# A minibinder against a PemK-like protein

How do you hold on to a surface that is both polar and greasy? This site on a PemK-like protein mixes asparagines and glutamines, which pay for burial unless they find hydrogen-bond partners, with isoleucines and tyrosines, which offer nonpolar surface to cover. Our candidate was a helical minibinder of 78 residues. Every structure and binding outcome here was predicted by computation, and none was measured in an assay.

The target: MVESKKEHKCKREIKIKAYDIVTVDFGDVPIGSEQGGIRPAVVIQNNIGNYYSPTTIVLPLTSQKKSLKQPTHVLLKSEFISALTEDSIVLGEAVRQVDKSRILDYRGKITDKKYKQQIYNAYICNIEGVSE

The starting binder: SFDALLEELGFDFLPEELKEALRRKAERGEPITLADYRELSEAIRKRYGNSAKVAVGMNFLLNAYPEPDYEKEERENQ

Backbone model:
Amino acid sequence: MVESKKEHKCKREIKIKAYDIVTVDFGDVPIGSEQGGIRPAVVIQNNIGNYYSPTTIVLPLTSQKKSLKQPTHVLLKSEFISALTEDSIVLGEAVRQVDKSRILDYRGKITDKKYKQQIYNAYICNIEGVSE
Amino acid sequence: SFDALLEELGFDFLPEELKEALRRKAERGEPITLADYRELSEAIRKRYGNSAKVAVGMNFLLNAYPEPDYEKEERENQ
């Protein structure tokens, strides 16, 4: 049983779990053509890291149209994910490790196992030598 | 095998005492401690730096372990 208490905290304390959707400040000046600015992202770091580390690993989301033939792109339909106000595409190729202070807000979480598997597949294909 | 996983992730360089502790905990289904996590993270960061690819690699290794008991977060939620 969890008692809900509202405290105004001096530090940013957003508890994050794998497959949460959060708002992230990626900064103003990305290198090259990489994404910047404030945008939603999905957390892909496991909860051991999310518990112990000052950083997490995220994949940014975009509402812009992107090719769905690219294996690193996953379409998330907003009708099935209350954290989204519009259909969004996960960009598996744009994986970022970010300090938790860049996380501005919690938007919700992905509970659908099919989406979780698609997101896993979208970022795992950027990793060589992970499996045999 | 656990050792094969370390080799594939590029983590076979880790100190032998750390690897032995990690192996035992993976085999026994035991969570790693904060001290284990910090030692692992520091060794990887020192060897490879701070890249998303390296962070993803460490993330895959940690999938071998159960989550720590987070019930104190739930109970301390005022």

At the outset, binder helix 4 lay across the target's Asn46, Ile57 and Tyr123, while helix 3 and helix 5 both met the target helix bearing Tyr51 and Tyr52. Each mutant was made from, and compared with, the best binder so far, which I'll call the working design.

## Around the target's Asn47 and Tyr52

Carrying Leu62 to Phe and Glu67 to Asn, the binder was predicted to be far weaker than the starting design. Leu62, in helix 4, had rested on the target's Ile48, and Glu67, in the following loop, had hydrogen-bonded to the target's Asn47. The mutant settled in a different pose, with Phe62 on the target's Gln118 and Asn67 bonded to its Lys114.

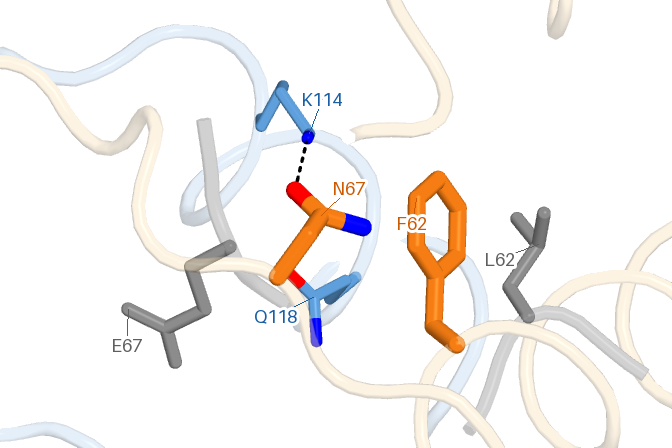
Leu62 to Phe and Glu67 to Asn by the target's Lys114 and Gln118, with the old binder laid onto the new pose, old side chains gray, new ones orange and target residues blue. Dashes in these pictures mark polar contacts in a single prediction; some don't hold up in repeat predictions, and the text doesn't count them.

Honestly, the Glu67 to Ile mutant looked like a big step backward in predicted binding. It had no reliable pose. Isoleucine's side chain cannot hydrogen-bond, which presumably left the target's Asn47 short of a partner.

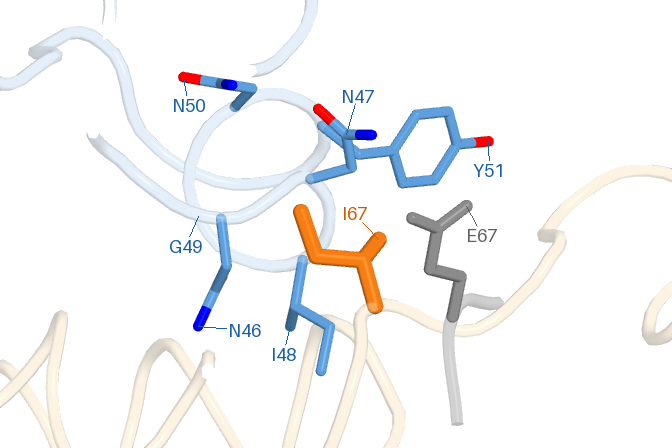
Glu67 to Ile, laid onto the earlier pose, near the target's Asn47, Ile48 and Tyr51.

For Tyr37 to Phe with Ala55 to Glu, the model expected binding to fall steeply. Tyr37, in helix 3, had covered the target's Gly49, Tyr52 and Ser53, and Ala55, in helix 4, had fitted against its Ile57 and Gln97. The mutant could not be placed with confidence. Either the missing hydroxyl or a charge forced against isoleucine might have been responsible.

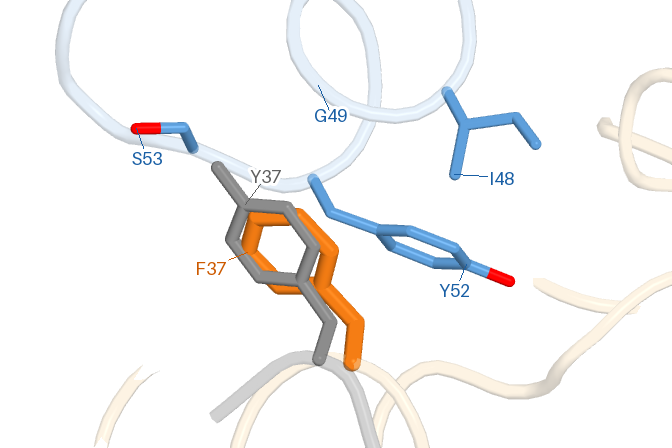
Tyr37 to Phe beside the target's Gly49, Tyr52 and Ser53.

With Glu67 to Asn alone, the binder was probably far weaker, by prediction. Its pose was uncertain. Asparagine can hydrogen-bond, so polarity alone apparently wasn't enough: the target's Asn47 seemed to need glutamate's reach or charge, both of which isoleucine had also lacked.

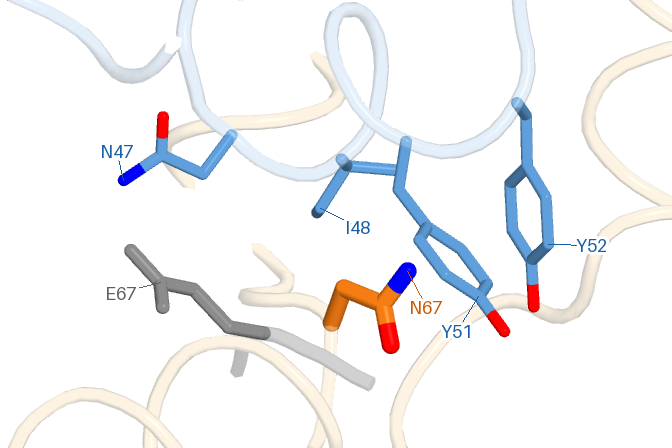
Glu67 to Asn, laid onto the earlier pose, near the target's Asn47 and Tyr51.

## The target's C-terminal stretch and the flanks of the site

The Glu8 to Arg mutant looked like an improvement in modelled binding, and it became the working design. Glu8, in helix 1, had only grazed the target's Ser131. Arg8 made no lasting contact, and binder Tyr70 lost its hydrogen bond to the backbone of the target's Asn47, so the contacts didn't explain the gain. Reversing a charge near the target's acidic Glu132 may have helped.

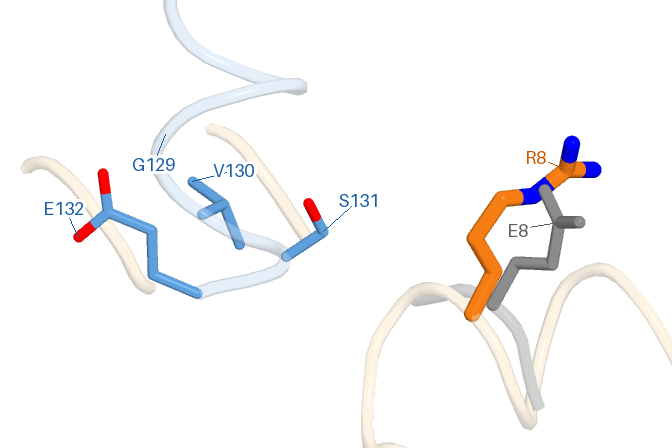
Glu8 to Arg near the target's Val130, Ser131 and Glu132.

For Leu34 to Tyr with Val56 to Phe, predicted binding dropped sharply. In helix 3, Tyr34 still touched the target's Tyr52 but lost the backbone hydrogen bond to it. In helix 4, Phe56 kept valine's contacts with the target's Tyr123 and Ile127 and reached its Ile57 and Val95. Binder Tyr70 regained its backbone bond, but Ala55 lost its packing and Asn63 its bond to the target's Asn46. Perhaps the extra bulk displaced those neighbors.

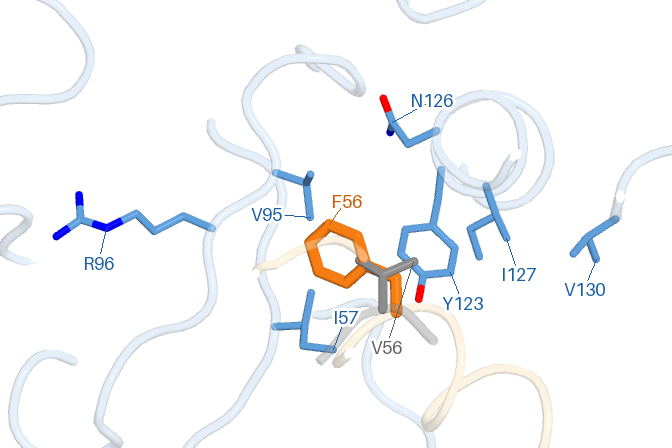
Val56 to Phe among the target's Ile57, Val95, Tyr123 and Ile127.

Carrying Pro68 to Leu and Tyr70 to Arg, the binder was expected to be much weaker. No convincing pose emerged. Pro68, in the loop, had sat on the target's Ile48 and Tyr51, and Tyr70, in helix 5, on its Lys17 and Tyr51. Losing proline's rigidity, or putting a positive charge beside lysine, could each have hurt.

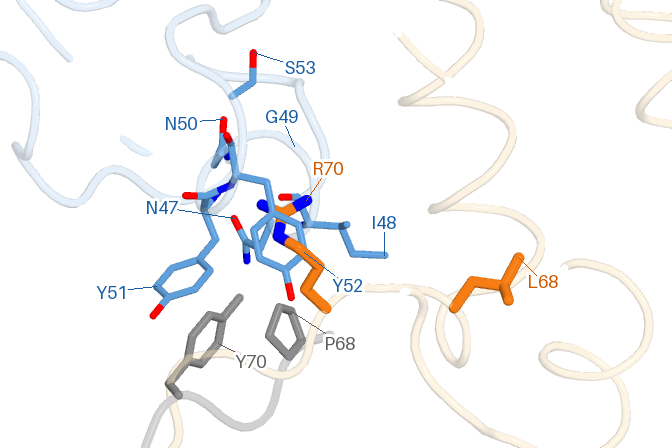
Pro68 to Leu and Tyr70 to Arg, laid onto the earlier pose, near the target's Ile48, Tyr51 and Tyr52.

## Along binder helix 4

Honestly, the Lys53 to Tyr mutant looked like a major setback in the prediction. Lysine had lain against the target's Val130, whereas tyrosine leaned on its Val95. Some new packing appeared elsewhere, but binder Asn59 lost a hydrogen bond to the target's Tyr123. The rigid ring may have nudged the helix out of position.

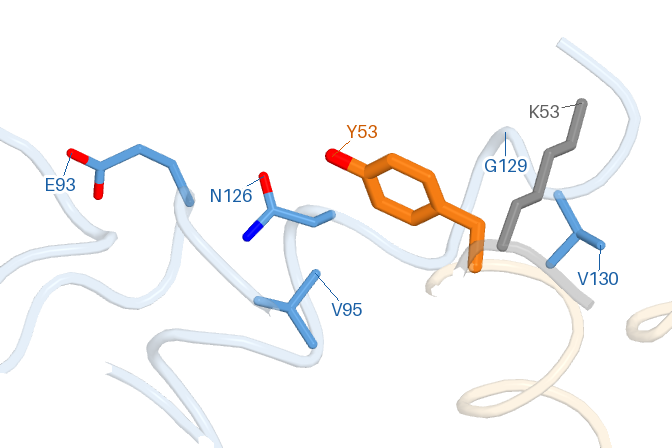
Lys53 to Tyr near the target's Val95 and Val130.

For Asn63 to Gln, the model expected binding to fall a long way. Asn63 had hydrogen-bonded to the target's Asn46 and Tyr120, and glutamine merely brushed them. The amide was the same, so one extra methylene probably spoiled the geometry, and new packing elsewhere did not compensate.

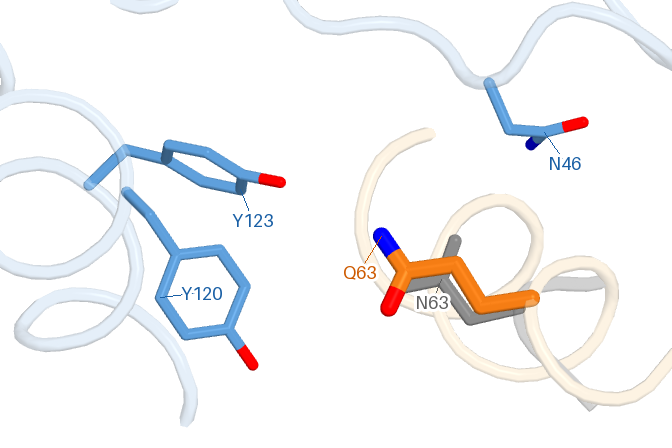
Asn63 to Gln beside the target's Asn46, Tyr120 and Tyr123.

With Leu62 to Asn and Glu73 to Gly, the binder was predicted to be far weaker. It found no dependable pose. The pair replaced a nonpolar cover on the target's Ile48 with an amide, and removed the helix 5 side chain lying on its Tyr51. Glycine also tends to loosen helices, but the effects couldn't be separated.

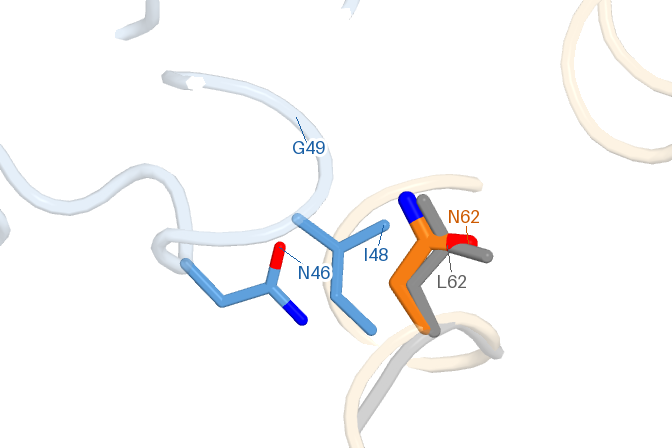
Leu62 to Asn near the target's Asn46, Ile48 and Gly49.

The mutant combining Val56 to Phe with Pro66 to Trp looked like a large step backward in computed binding. Its placement was doubtful. Val56 had nestled against the target's Tyr123, Asn126 and Ile127, while Pro66, in the loop, had hardly reached the target's Ile48. Crowding at either spot, or a changed loop shape, was plausible.

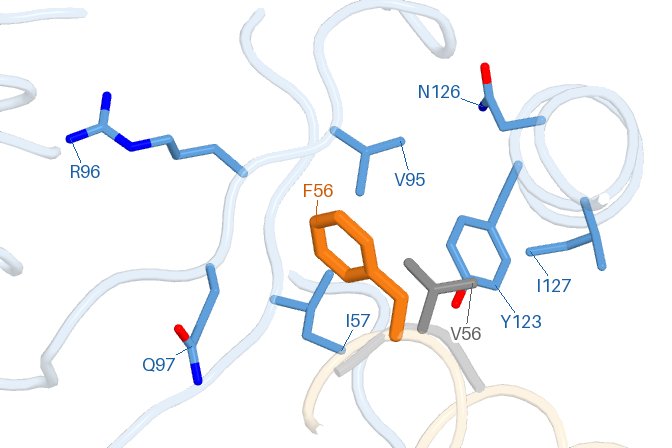
Val56 to Phe among the target's Ile57, Tyr123, Asn126 and Ile127.

For Ala52 to Gln with Lys53 to Gln, binding was expected to fall, though less severely. Where alanine had only skimmed the target, Gln52 packed on its Arg96 and bonded to the backbone of its Gln97. But Gln53 lost hold of the target's Val130, binder Tyr37 left the target's Gly49, and binder Ala55 left its Ile57. The new contacts apparently didn't cover those losses.

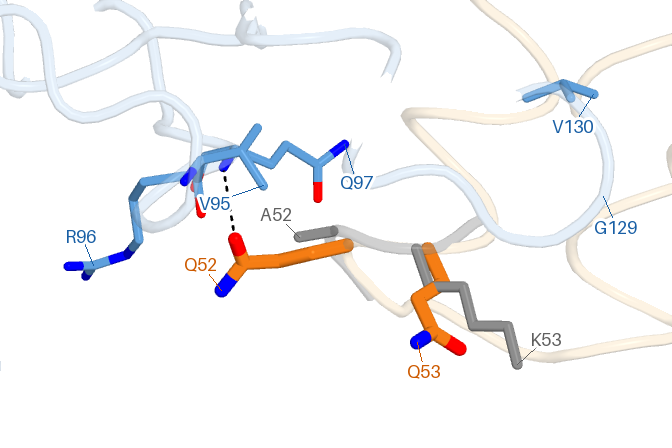
Ala52 to Gln and Lys53 to Gln near the target's Arg96, Gln97 and Val130.

Carrying Asn59 to Ile, the binder was probably much weaker, according to the model. No trustworthy pose remained. Asn59 had packed on the target's Gln45 and Ile57 and hydrogen-bonded to its Tyr123 and to both the backbone and side chain of its Asn46. A hydrocarbon there would likely leave buried polar groups unpaired.

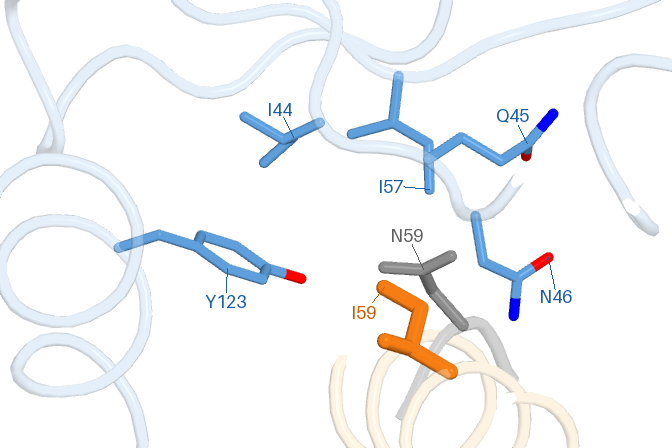
Asn59 to Ile among the target's Gln45, Asn46, Ile57 and Tyr123.

Honestly, the Lys53 to Val mutant looked like a big loss in predicted binding. Its pose was unresolved. Valine is short and a poor helix former, and since tyrosine and glutamine had also lost the target's Val130, lysine's long stem or its charge seemed to matter.

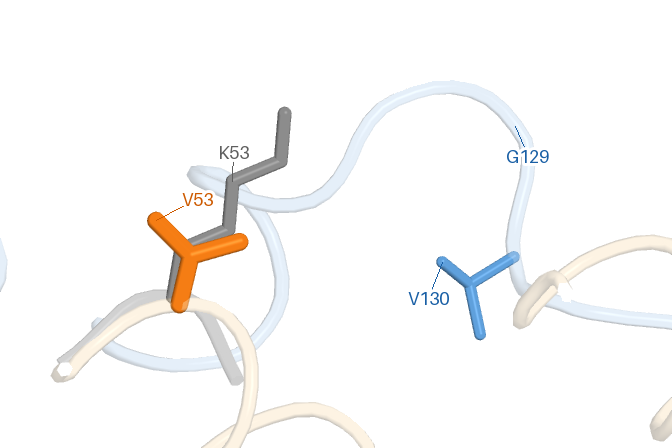
Lys53 to Val near the target's Gly129 and Val130.

For Val56 to Leu with Phe60 to Lys, the model expected a steep decline. It could not settle on a pose. Both original residues had touched the target's Ile127. Leucine added bulk and lysine brought a charge to that nonpolar patch, and either could have done the damage.

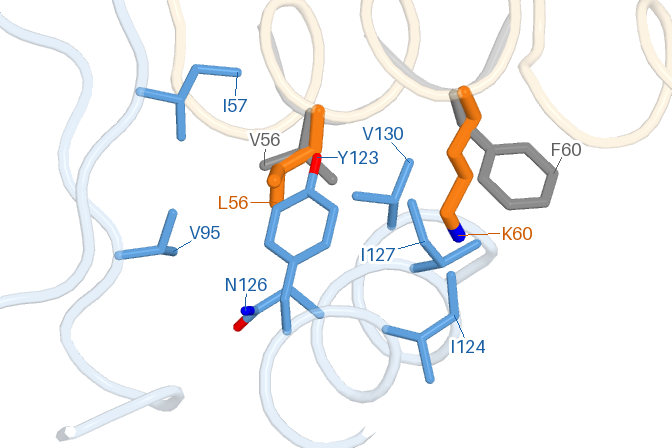
Val56 to Leu and Phe60 to Lys, laid onto the earlier pose, near the target's Tyr123, Ile124 and Ile127.

## The target's Asn47, Tyr52 and hydrophobic patch

With Glu67 to Asn, now alongside Arg8, the binder was again predicted to be far weaker. As before, the pose became uncertain once the glutamate that bonded to the target's Asn47 was gone.

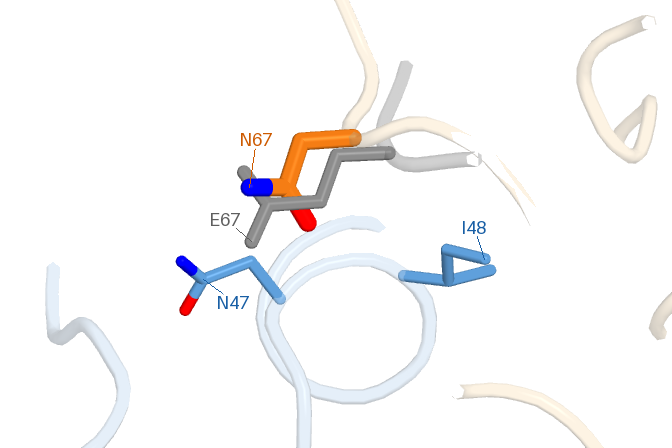
Glu67 to Asn beside the target's Asn47 and Ile48.

The Val56 to Arg mutant looked like a large step backward in modelled binding. It had no credible pose. A long, charged side chain presumably suited the space by the target's Tyr123 and Ile127 poorly. Every replacement here had been larger than valine, hinting at a size limit, although only arginine was tested alone.

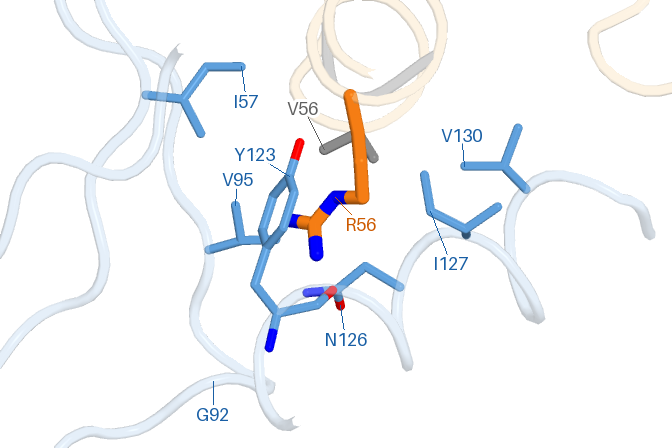
Val56 to Arg, laid onto the earlier pose, among the target's Ile57, Tyr123 and Ile127.

For Leu34 to Arg with Phe60 to Ile, the model expected binding to rise, and this mutant became the working design. Arg34 preserved both the packing and the backbone hydrogen bond to the target's Tyr52. Ile60 stayed nonpolar but lay on the target's Ile124 instead of Ile127. Binder Tyr37 gained contact with the target's Ile48 and binder Tyr70 bonded to its Lys17, while Asn59 lost its bond to the target's Tyr123. The fit may have eased, but neither mutation could be credited alone.

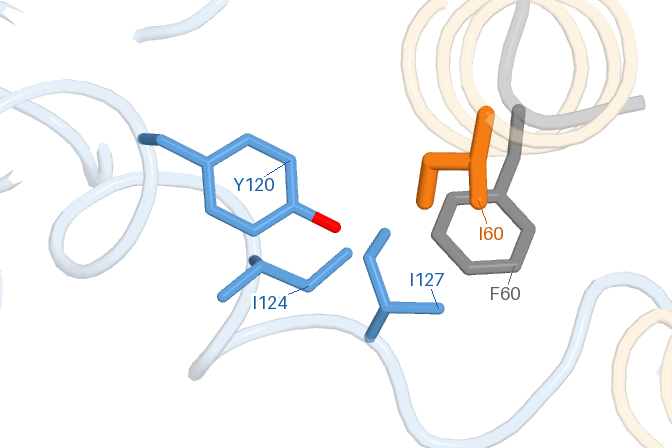
Phe60 to Ile beside the target's Tyr120, Ile124 and Ile127.

Carrying Arg34 to Tyr and Ala55 to Arg, the binder was expected to be far weaker. Its position on the target was uncertain. Tyrosine at 34 had earlier accompanied the loss of the backbone bond to the target's Tyr52, and arginine probably crowded alanine's niche against the target's Ile57 and Gln97. Either remained a suspect.

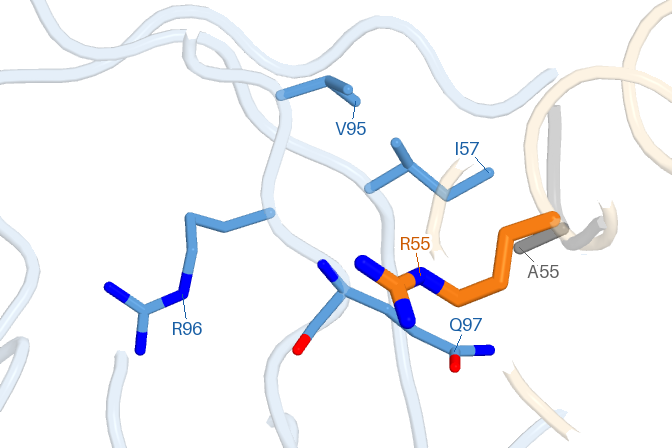
Ala55 to Arg, laid onto the earlier pose, near the target's Ile57, Val95 and Gln97.

## What this target wants

The best design carried Glu8 to Arg, Leu34 to Arg and Phe60 to Ile. It had a confidently modelled interface and was predicted to bind far better than the starting design.

Its sequence: SFDALLERLGFDFLPEELKEALRRKAERGEPITRADYRELSEAIRKRYGNSAKVAVGMNILLNAYPEPDYEKEERENQ

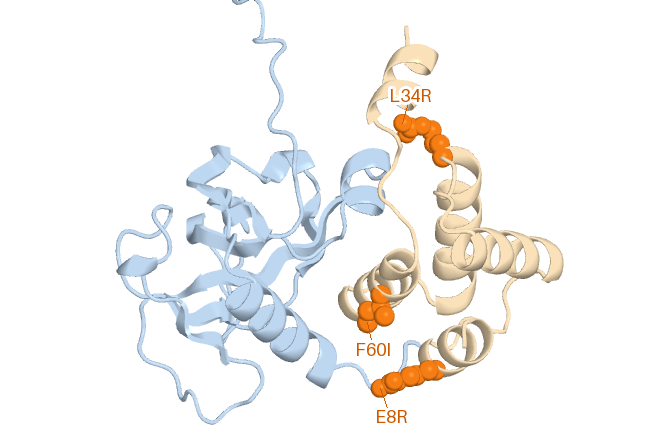
The final complex, with the target pale blue, the binder pale orange and the side chains that differ from the start as orange spheres.

So what did the predictions favor? Above all, they favored polar side chains of the right length: binder Asn59 and Asn63 at the target's Asn46, and Glu67 at its Asn47. Beside these, they favored compact nonpolar residues, with binder Ala55 on the target's Ile57, Val56 on its Tyr123 and Ile127, and Ile60 on its Ile124. Around the target's Ile48, Tyr51 and Tyr52, they retained the packing of binder Tyr37, Leu62, Pro68, Tyr70 and Glu73, though these were only changed in pairs. At the edges they favored lysine at binder position 53, arginine at 8 and, together with Ile60, arginine at 34.

The predictions argued against shortening, lengthening or removing those central polar groups. More tentatively, they argued against bulk or charge at binder positions 55 and 56, charge at 60 and tyrosine at 34. New contacts were no bargain when they displaced existing ones.